Designing a minibinder against methylmalonyl-CoA epimerase

The starting design is a 63-residue helical minibinder that rests its second and third helices against methylmalonyl-CoA epimerase. All structures and binding changes described here are computed predictions, not measurements.

The target sequence: MTRLDHVGIACRDLDASVAFYRSTYGFEVEHEEVNEEQGVREAMLRVNGTDDGGATYLQLLEPTRADSPVAKFLERNGEGVHHVAFGTADVAATAAGVGGSGVRVLDAEPRRGTAGSRIVFLHPKDCGGVLTELVQSPDGAHGELDGAHGERDDDRPGISG

The starting binder: MSEDEREFERFLERLKRAPESELDRAYYEYIEQLFAAARSGDPKIDEYYERYQRIAEERRRRR

This is the structural model for those sequences.
């Protein structure tokens, strides 16, 4: 099953953007993270959802250095929507399914994402021009971090954000 | 054909003769470049995808 997990938004000033969404819409920060490899600071703001899982978030992304892919995105496009992410119980199986329907999958193996998630990206030209992410949260609970809980077989091809 | 394309073709031909460890290093380097291109909105993403796939194909052929 696929749900809308989050919308990624590139911004130049994370604190200002968080303040805007909190004051304007009442969204609260549930998770913050620095991904040094990708050169970004991020905040996950909960938009809706319940304790049953299925929460949807805004993922605000601020580059921490000029060579970050997000910094390059901002230079090319300005602030705005960076990607959309669909949640799945099994990212590897879902990626195989969409790949079989002709969508180019950009990762050979799922990689680590925000909050210990597993992610793959899809080729934006096969997705209507939208950079699209498939994301699998640990145990289906988004934003929950329990440390090294019941690791799956290690099939990550490398370190990523 | 651009100079950049000719340079990649020469690189790929060298990889075909290279040790398996060098081929693996190139494979992971190119997948990271593709990932970065996607996240940066690089208009040349089709080129990154093609190059990654050609290295991946060579890696599969040798394994």
């Amino acid at each position: 099953m696929t749900r809308l997990d989050h919308v990624g938004i590139a911004c130049r000033d994370l604190d200002a953007s968080v303040a805007f969404y909190r004051s304007t819409y009442g969204f609260e920060v549930e998770h913050e993270e620095v991904n040094e490899e990708q050169g970004v600071r991020e905040a996950m703001l909960r938009v809706n959802g319940t304790d049953d899982g299925g929460a949807t978030y805004l993922q605000l992304l601020e580059p921490t250095r000029a060579d970050s892919p997000v910094a390059k995105f901002l230079e090319r496009n300005g602030e705005g929507v960076h990607h959309v992410a669909f949640g799945t119980a099994d990212v590897a199986a879902t990626a195989a399914g969409v790949g079989g329907s002709g969508v180019r999958v950009l990762d050979a193996e799922p990689r680590r994402g925000t909050a210990g998630s597993r992610i793959v990206f899809l080729h934006p030209k096969d997705c209507g021009g939208v950079l699209t992410e498939l994301v699998q949260s640990p145990d289906g609970a988004h934003g929950e971090l329990d440390g090294a809980h019941g690791e799956r077989d290690d099939d990550r091809p490398g370190i990523s954000g | 054909m651009s100079e950049d394309e000719r340079e990649f073709e020469r690189f790929l031909e060298r990889l075909k003769r290279a040790p398996e460890s060098e081929l693996d290093r190139a494979y992971y380097e190119y997948i990271e470049q593709l990932f970065a291109a996607a996240r940066s909105g690089d208009p040349k993403i089709d080129e990154y995808y093609e190059r990654y796939q050609r290295i991946a194909e060579e890696r599969r052929r040798r394994r």

On the binder's second helix, Leu34 lies against the target's Leu106, Phe35 against Arg111 and Phe121, and Arg39 against His82 and Phe121. The binder's Glu32 forms a salt bridge with the target's Arg111, while its Ser40 and Asp42 both hold the target's Arg76. From the third helix, Ile45, Asp46 and Tyr49 cover a target patch made of Arg104, Leu106, His123, Pro124 and Lys125. Each mutant below is built on the best design so far and compared with it.

1. With Glu32Asp, the binder's engagement with the target likely remains steady. This change on the second helix shortens the side chain by one carbon but keeps its negative charge, and the salt bridge to the target's Arg111 survives. Elsewhere, the binder's Ile45 slips off the target's His123 at no apparent cost. The starting design stays in place.

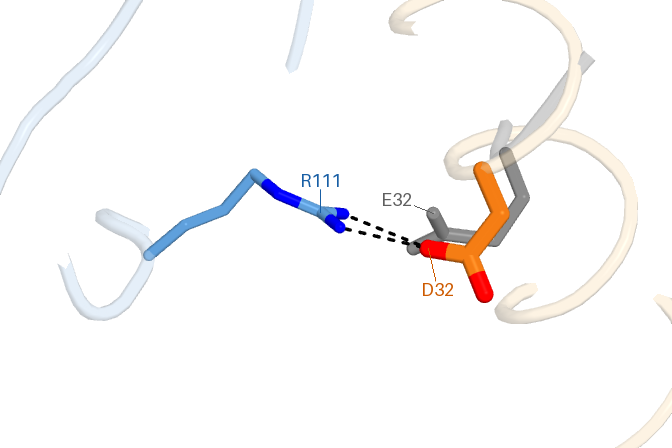
Glu32Asp beside the target's Arg111, with the old side chain in gray, the new one in orange and target residues in blue. Dashes in these pictures mark polar contacts in a single prediction; the text counts only contacts that most of the models share.

2. The Ala38Leu mutant is predicted to bind far less tightly than the starting design. Ala38, on the second helix, only grazes the target's Leu106 and Leu131, and with leucine there the complex cannot be modelled reliably. A plausible reading is that the gap has room for a methyl group and little more, however hydrophobic its lining. Alanine stays.

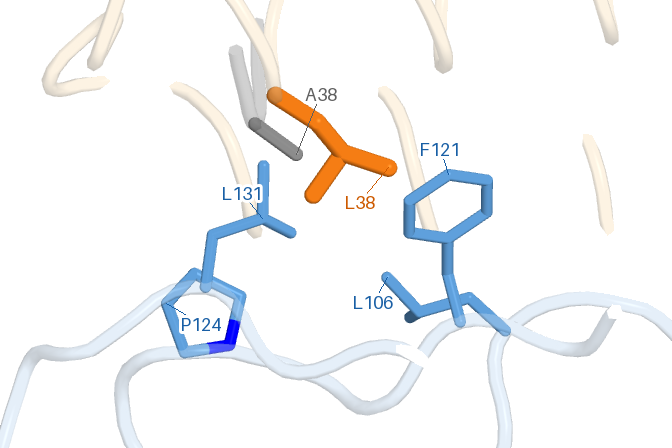
Ala38Leu with the target's Leu106, Phe121, Pro124 and Leu131.

3. Glu32Leu produces much looser predicted binding. Leucine cannot make glutamate's salt bridge to the target's Arg111, and no trustworthy binding arrangement emerges. Since aspartate is tolerated here, the position seems to need an acidic or at least polar side chain at this stage. The change is dropped.

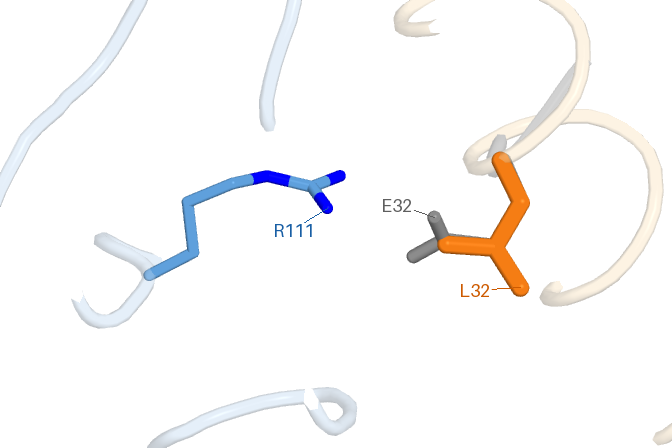
Glu32Leu near the target's Arg111, with the mutant overlaid on the earlier design's pose.

4. With Ala56Leu, engagement with the target likely intensifies. Alanine at this spot on the third helix makes no lasting contact, whereas the longer leucine reaches the target's Ala108. Extending the nonpolar contact onto that loop probably explains the gain, which comes even though the binder's Ile45 loses touch with the target's His123. This becomes the best design so far.

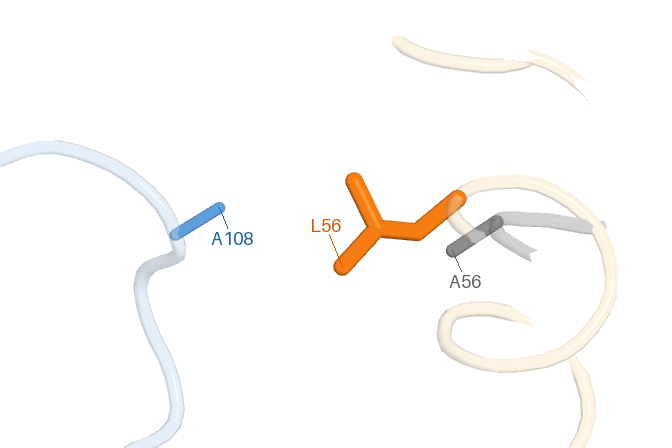
Ala56Leu and the target's Ala108.

5. The Tyr27Ile mutant is expected to bind about as tightly as the best design so far. Tyr27, on the second helix, brushes the target's Ala108, while isoleucine has no stable partner. The binder's Ile31, Phe35 and Tyr52 pick up contacts with the target's Asp107, but Tyr52 and Leu56 let go of Ala108, and Phe35 leaves the target's Gln38. These shifts appear to cancel, and Tyr27 is retained.

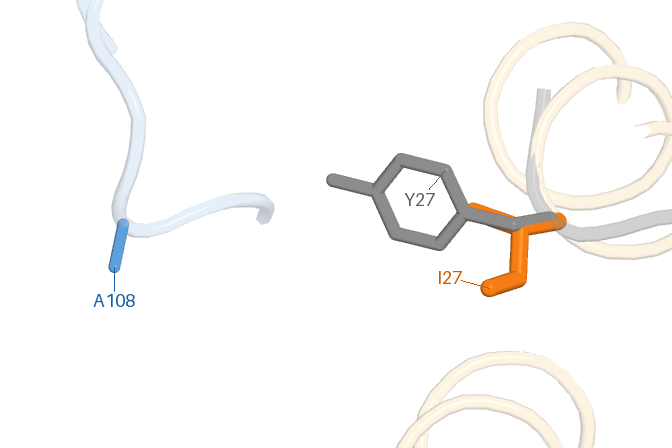
Tyr27Ile and the target's Ala108.

6. Ile31His + Arg39Met, both on the second helix, yields tighter predicted binding. Ile31 only skims the target's Leu106, Asp107 and Arg111, but histidine settles against Asp107 and hydrogen-bonds to both that residue and the backbone of Leu106. Met39 keeps arginine's packing on the target's His82 and Phe121, along with the backbone hydrogen bond to His82, and adds Pro69. The binder's Ile45 also regains the target's His123.

Histidine offers polar partners to a polar loop, and methionine brings a flexible, uncharged chain to a site lined with rings. Either could be responsible, since neither is tested alone. Both are carried forward.

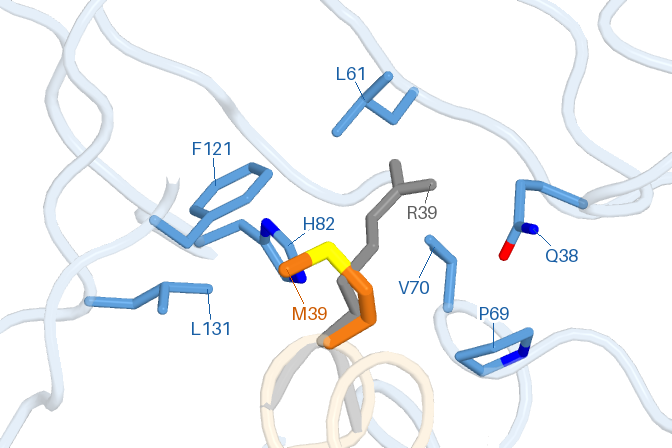
Arg39Met among the target's Gln38, Leu61, Pro69, Val70, His82, Phe121 and Leu131.

7. With Phe35Ile, the binder's hold on the target likely strengthens. Phenylalanine, in the middle of the second helix, lies against the target's Gln38, Arg111 and Phe121, and isoleucine keeps only the latter two. The contacts alone do not explain the improvement, though a smaller hydrophobic side chain may let the helix seat more comfortably. Ile35 joins the best design so far.

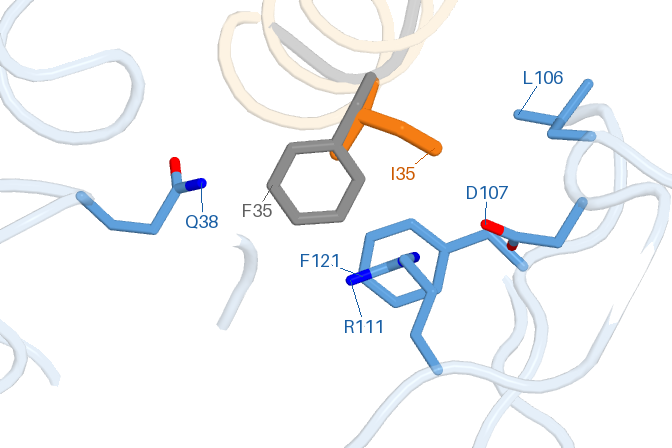
Phe35Ile with the target's Gln38, Leu106, Asp107, Arg111 and Phe121.

8. The Arg63Gln mutant is predicted to bind as tightly as the best design so far. Neither side chain makes a persistent target contact from the binder's C-terminal tip, so removing this positive charge seems to matter little. The change is not kept.

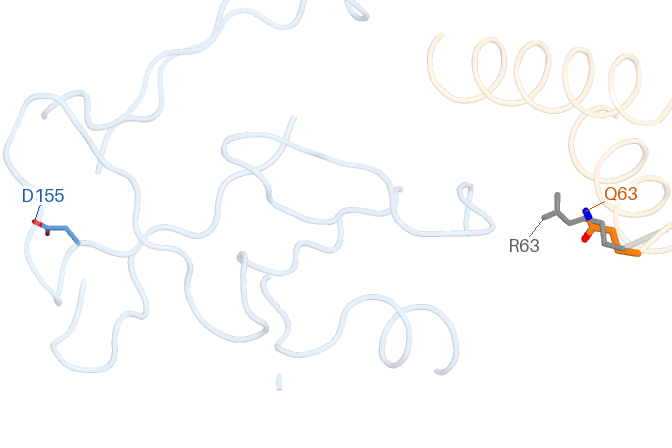
Arg63Gln and the target's Asp155.

9. Ala36Ser gives equivalent predicted binding. Alanine on this turn of the second helix makes only glancing contact with the target's Pro69, and serine does the same. Its added hydroxyl finds no hydrogen-bonding partner on the target, and the design keeps Ala36.

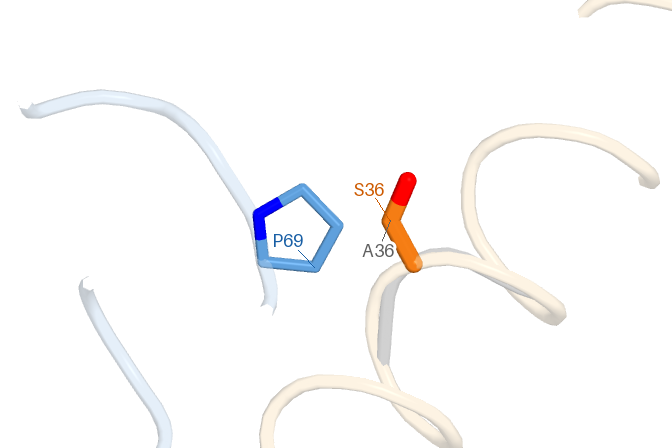
Ala36Ser next to the target's Pro69.

10. With Ser40Ala, engagement likely holds steady. Ser40, at the end of the second helix, nestles against the target's Pro69 and Lys72 and hydrogen-bonds to Arg76 through both backbone and side chain. Alanine gives up only the side-chain bond, which suggests that a snug fit and the backbone bond matter more than the hydroxyl. Serine remains.

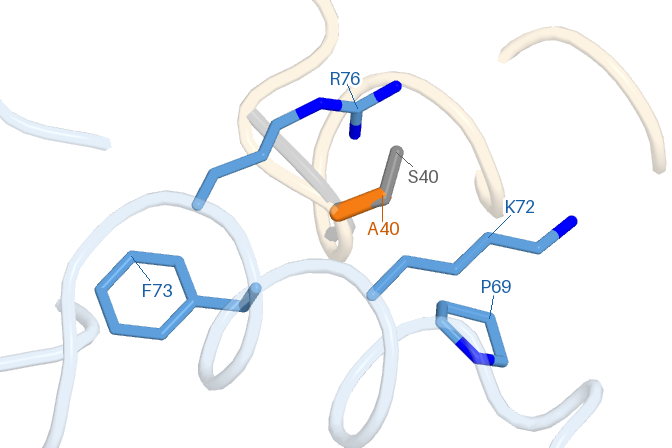
Ser40Ala with the target's Pro69, Lys72, Phe73 and Arg76.

11. The Glu3Arg + Ser40Ala mutant is expected to bind about as well as the best design so far. Position 3, on the first helix, has no regular target contact with either charge, and Ala40 again loses just the side-chain bond to the target's Arg76. A close approach of like charges, between the binder's Glu32 and the target's Glu37, also disappears without evident benefit. Neither change is adopted.

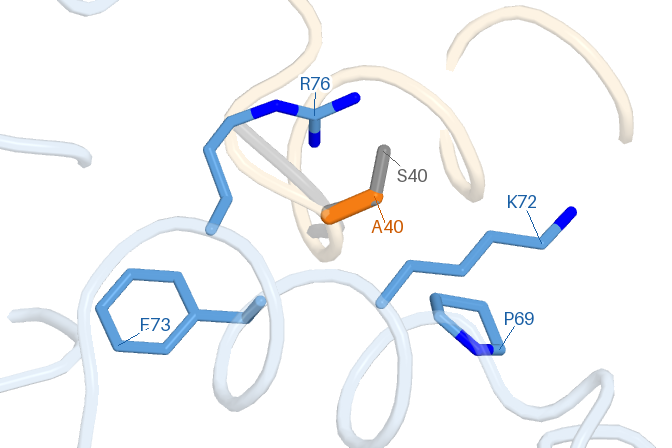
Ser40Ala in the double mutant, with the target's Pro69, Lys72, Phe73 and Arg76.

12. Glu5Ala leaves predicted binding about where it was. This first-helix position sits away from the target, so trimming its acidic side chain neither makes nor breaks an interface contact. The best design so far is unchanged.

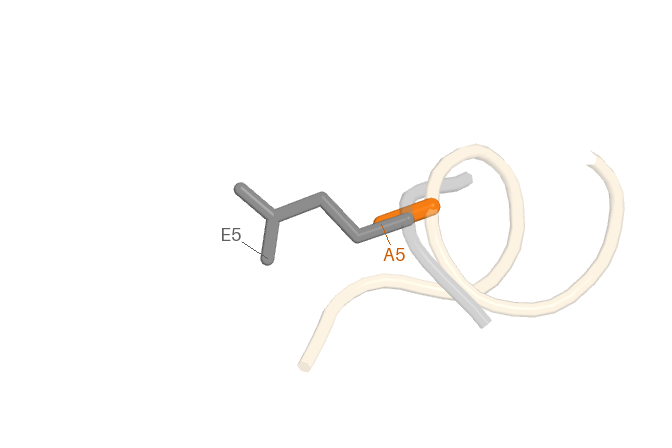
Glu5Ala, with no target residue near enough to be drawn.

13. With Ala36Val, engagement with the target likely stays level. Valine is bulkier and more hydrophobic than alanine, yet it still only grazes the target's Pro69. Taken with the serine result, this suggests a peripheral position that accepts small side chains of either polarity. Ala36 stays.

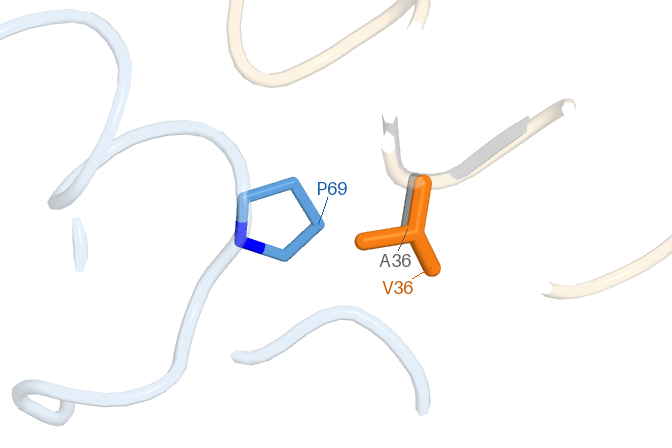
Ala36Val next to the target's Pro69.

14. The Tyr28Val mutant is predicted to match the best design so far in binding strength. Tyr28, on the second helix, leans on Arg156 in the target's C-terminal tail, a contact that valine does not keep. The binder's Glu32 also ceases to sit close to the target's Glu37. The tail contact may be worth little, or its loss may be offset by reduced repulsion. Valine is not taken forward.

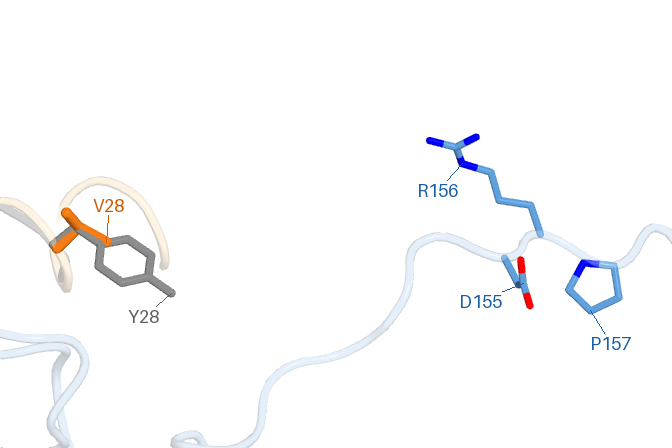
Tyr28Val with the target's Asp155, Arg156 and Pro157.

15. Leu34Ile produces looser predicted binding. Both side chains pack from the second helix onto the target's Leu106, so the contacts offer no obvious cause. Isoleucine branches closer to the backbone, which may fit this spot less well or make the helix less stable. Leu34 is retained.

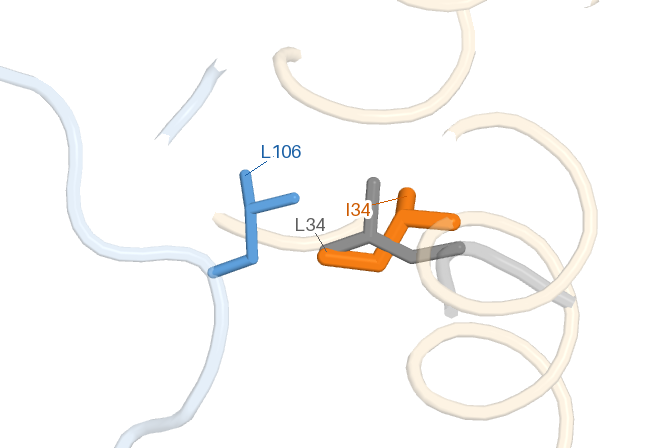
Leu34Ile against the target's Leu106.

16. With Tyr28His, engagement likely remains much the same. Histidine keeps an aromatic ring at this position but, like valine, loses tyrosine's contact with the target's Arg156. Two quite different replacements with the same result suggest that the tail contributes little. Tyr28 stays.

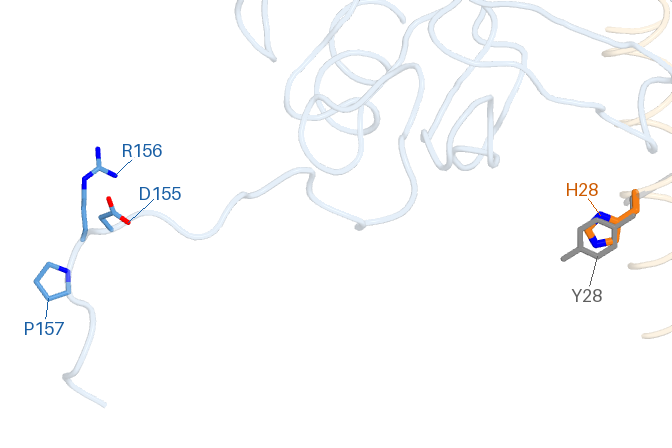
Tyr28His with the target's Asp155, Arg156 and Pro157.

17. The Ser40His mutant is predicted to bind less tightly than the best design so far. Histidine still touches the target's Pro69 and Lys72 and adds Phe73, but both hydrogen bonds to Arg76 vanish, and the binder's Asp42 no longer packs against that arginine. Alanine is tolerated without a hydroxyl, so the likelier problem is a bulky ring disturbing the arrangement around Arg76. The change is discarded.

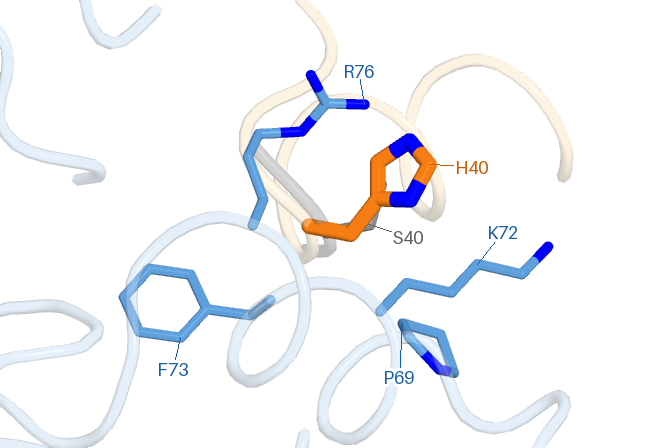
Ser40His with the target's Pro69, Lys72, Phe73 and Arg76.

The best design overall carries Ile31His + Phe35Ile + Arg39Met + Ala56Leu. It is predicted to bind far better than the starting design, and its interface is modelled with confidence.

The final binder: MSEDEREFERFLERLKRAPESELDRAYYEYHEQLIAAAMSGDPKIDEYYERYQRILEERRRRR

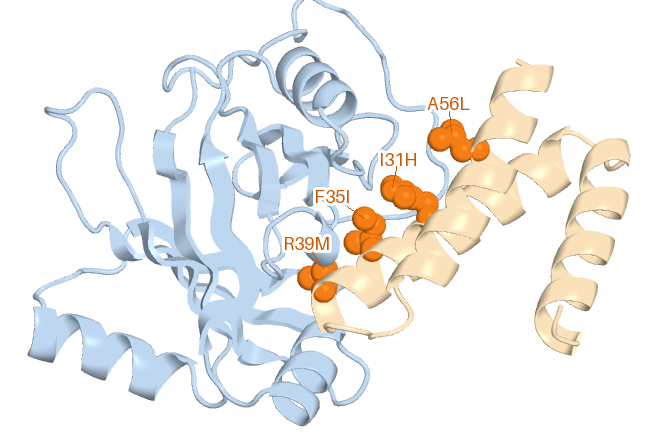
The whole final complex, with the target in pale blue, the binder in pale orange and the side chains that differ from the start as orange spheres.

For this target, the predictions favor a closely fitted hydrophobic center on the binder's second helix: leucine at 34 against the target's Leu106, isoleucine at 35 against Arg111 and Phe121, and a small alanine at 38. They also favor histidine at 31, bonded to the target's Leu106 backbone and Asp107, together with methionine at 39 among Pro69, His82 and Phe121, though these are supported only as a pair. On the third helix, leucine at 56 extends the interface to the target's Ala108.

Around that center, binder position 40 suits a small side chain that preserves the backbone bond to the target's Arg76. The binder's Asp42 and Asp46 pair with the target's basic Arg76, Arg104 and Lys125, while its Ile45 and Tyr49 pack around the target's His123, although none of these four is varied here. An acid is the safer choice at binder position 32, even though the final model shows it near the target's Glu37 and without its original salt bridge.

The predictions argue against added bulk at binder positions 38 and 40, leucine at 32 and isoleucine at 34. The changes tried at 3, 5, 27, 28, 36 and 63 make little difference, so the modelled gains lie in matching size, shape and polarity where the second and third helices meet the target closely.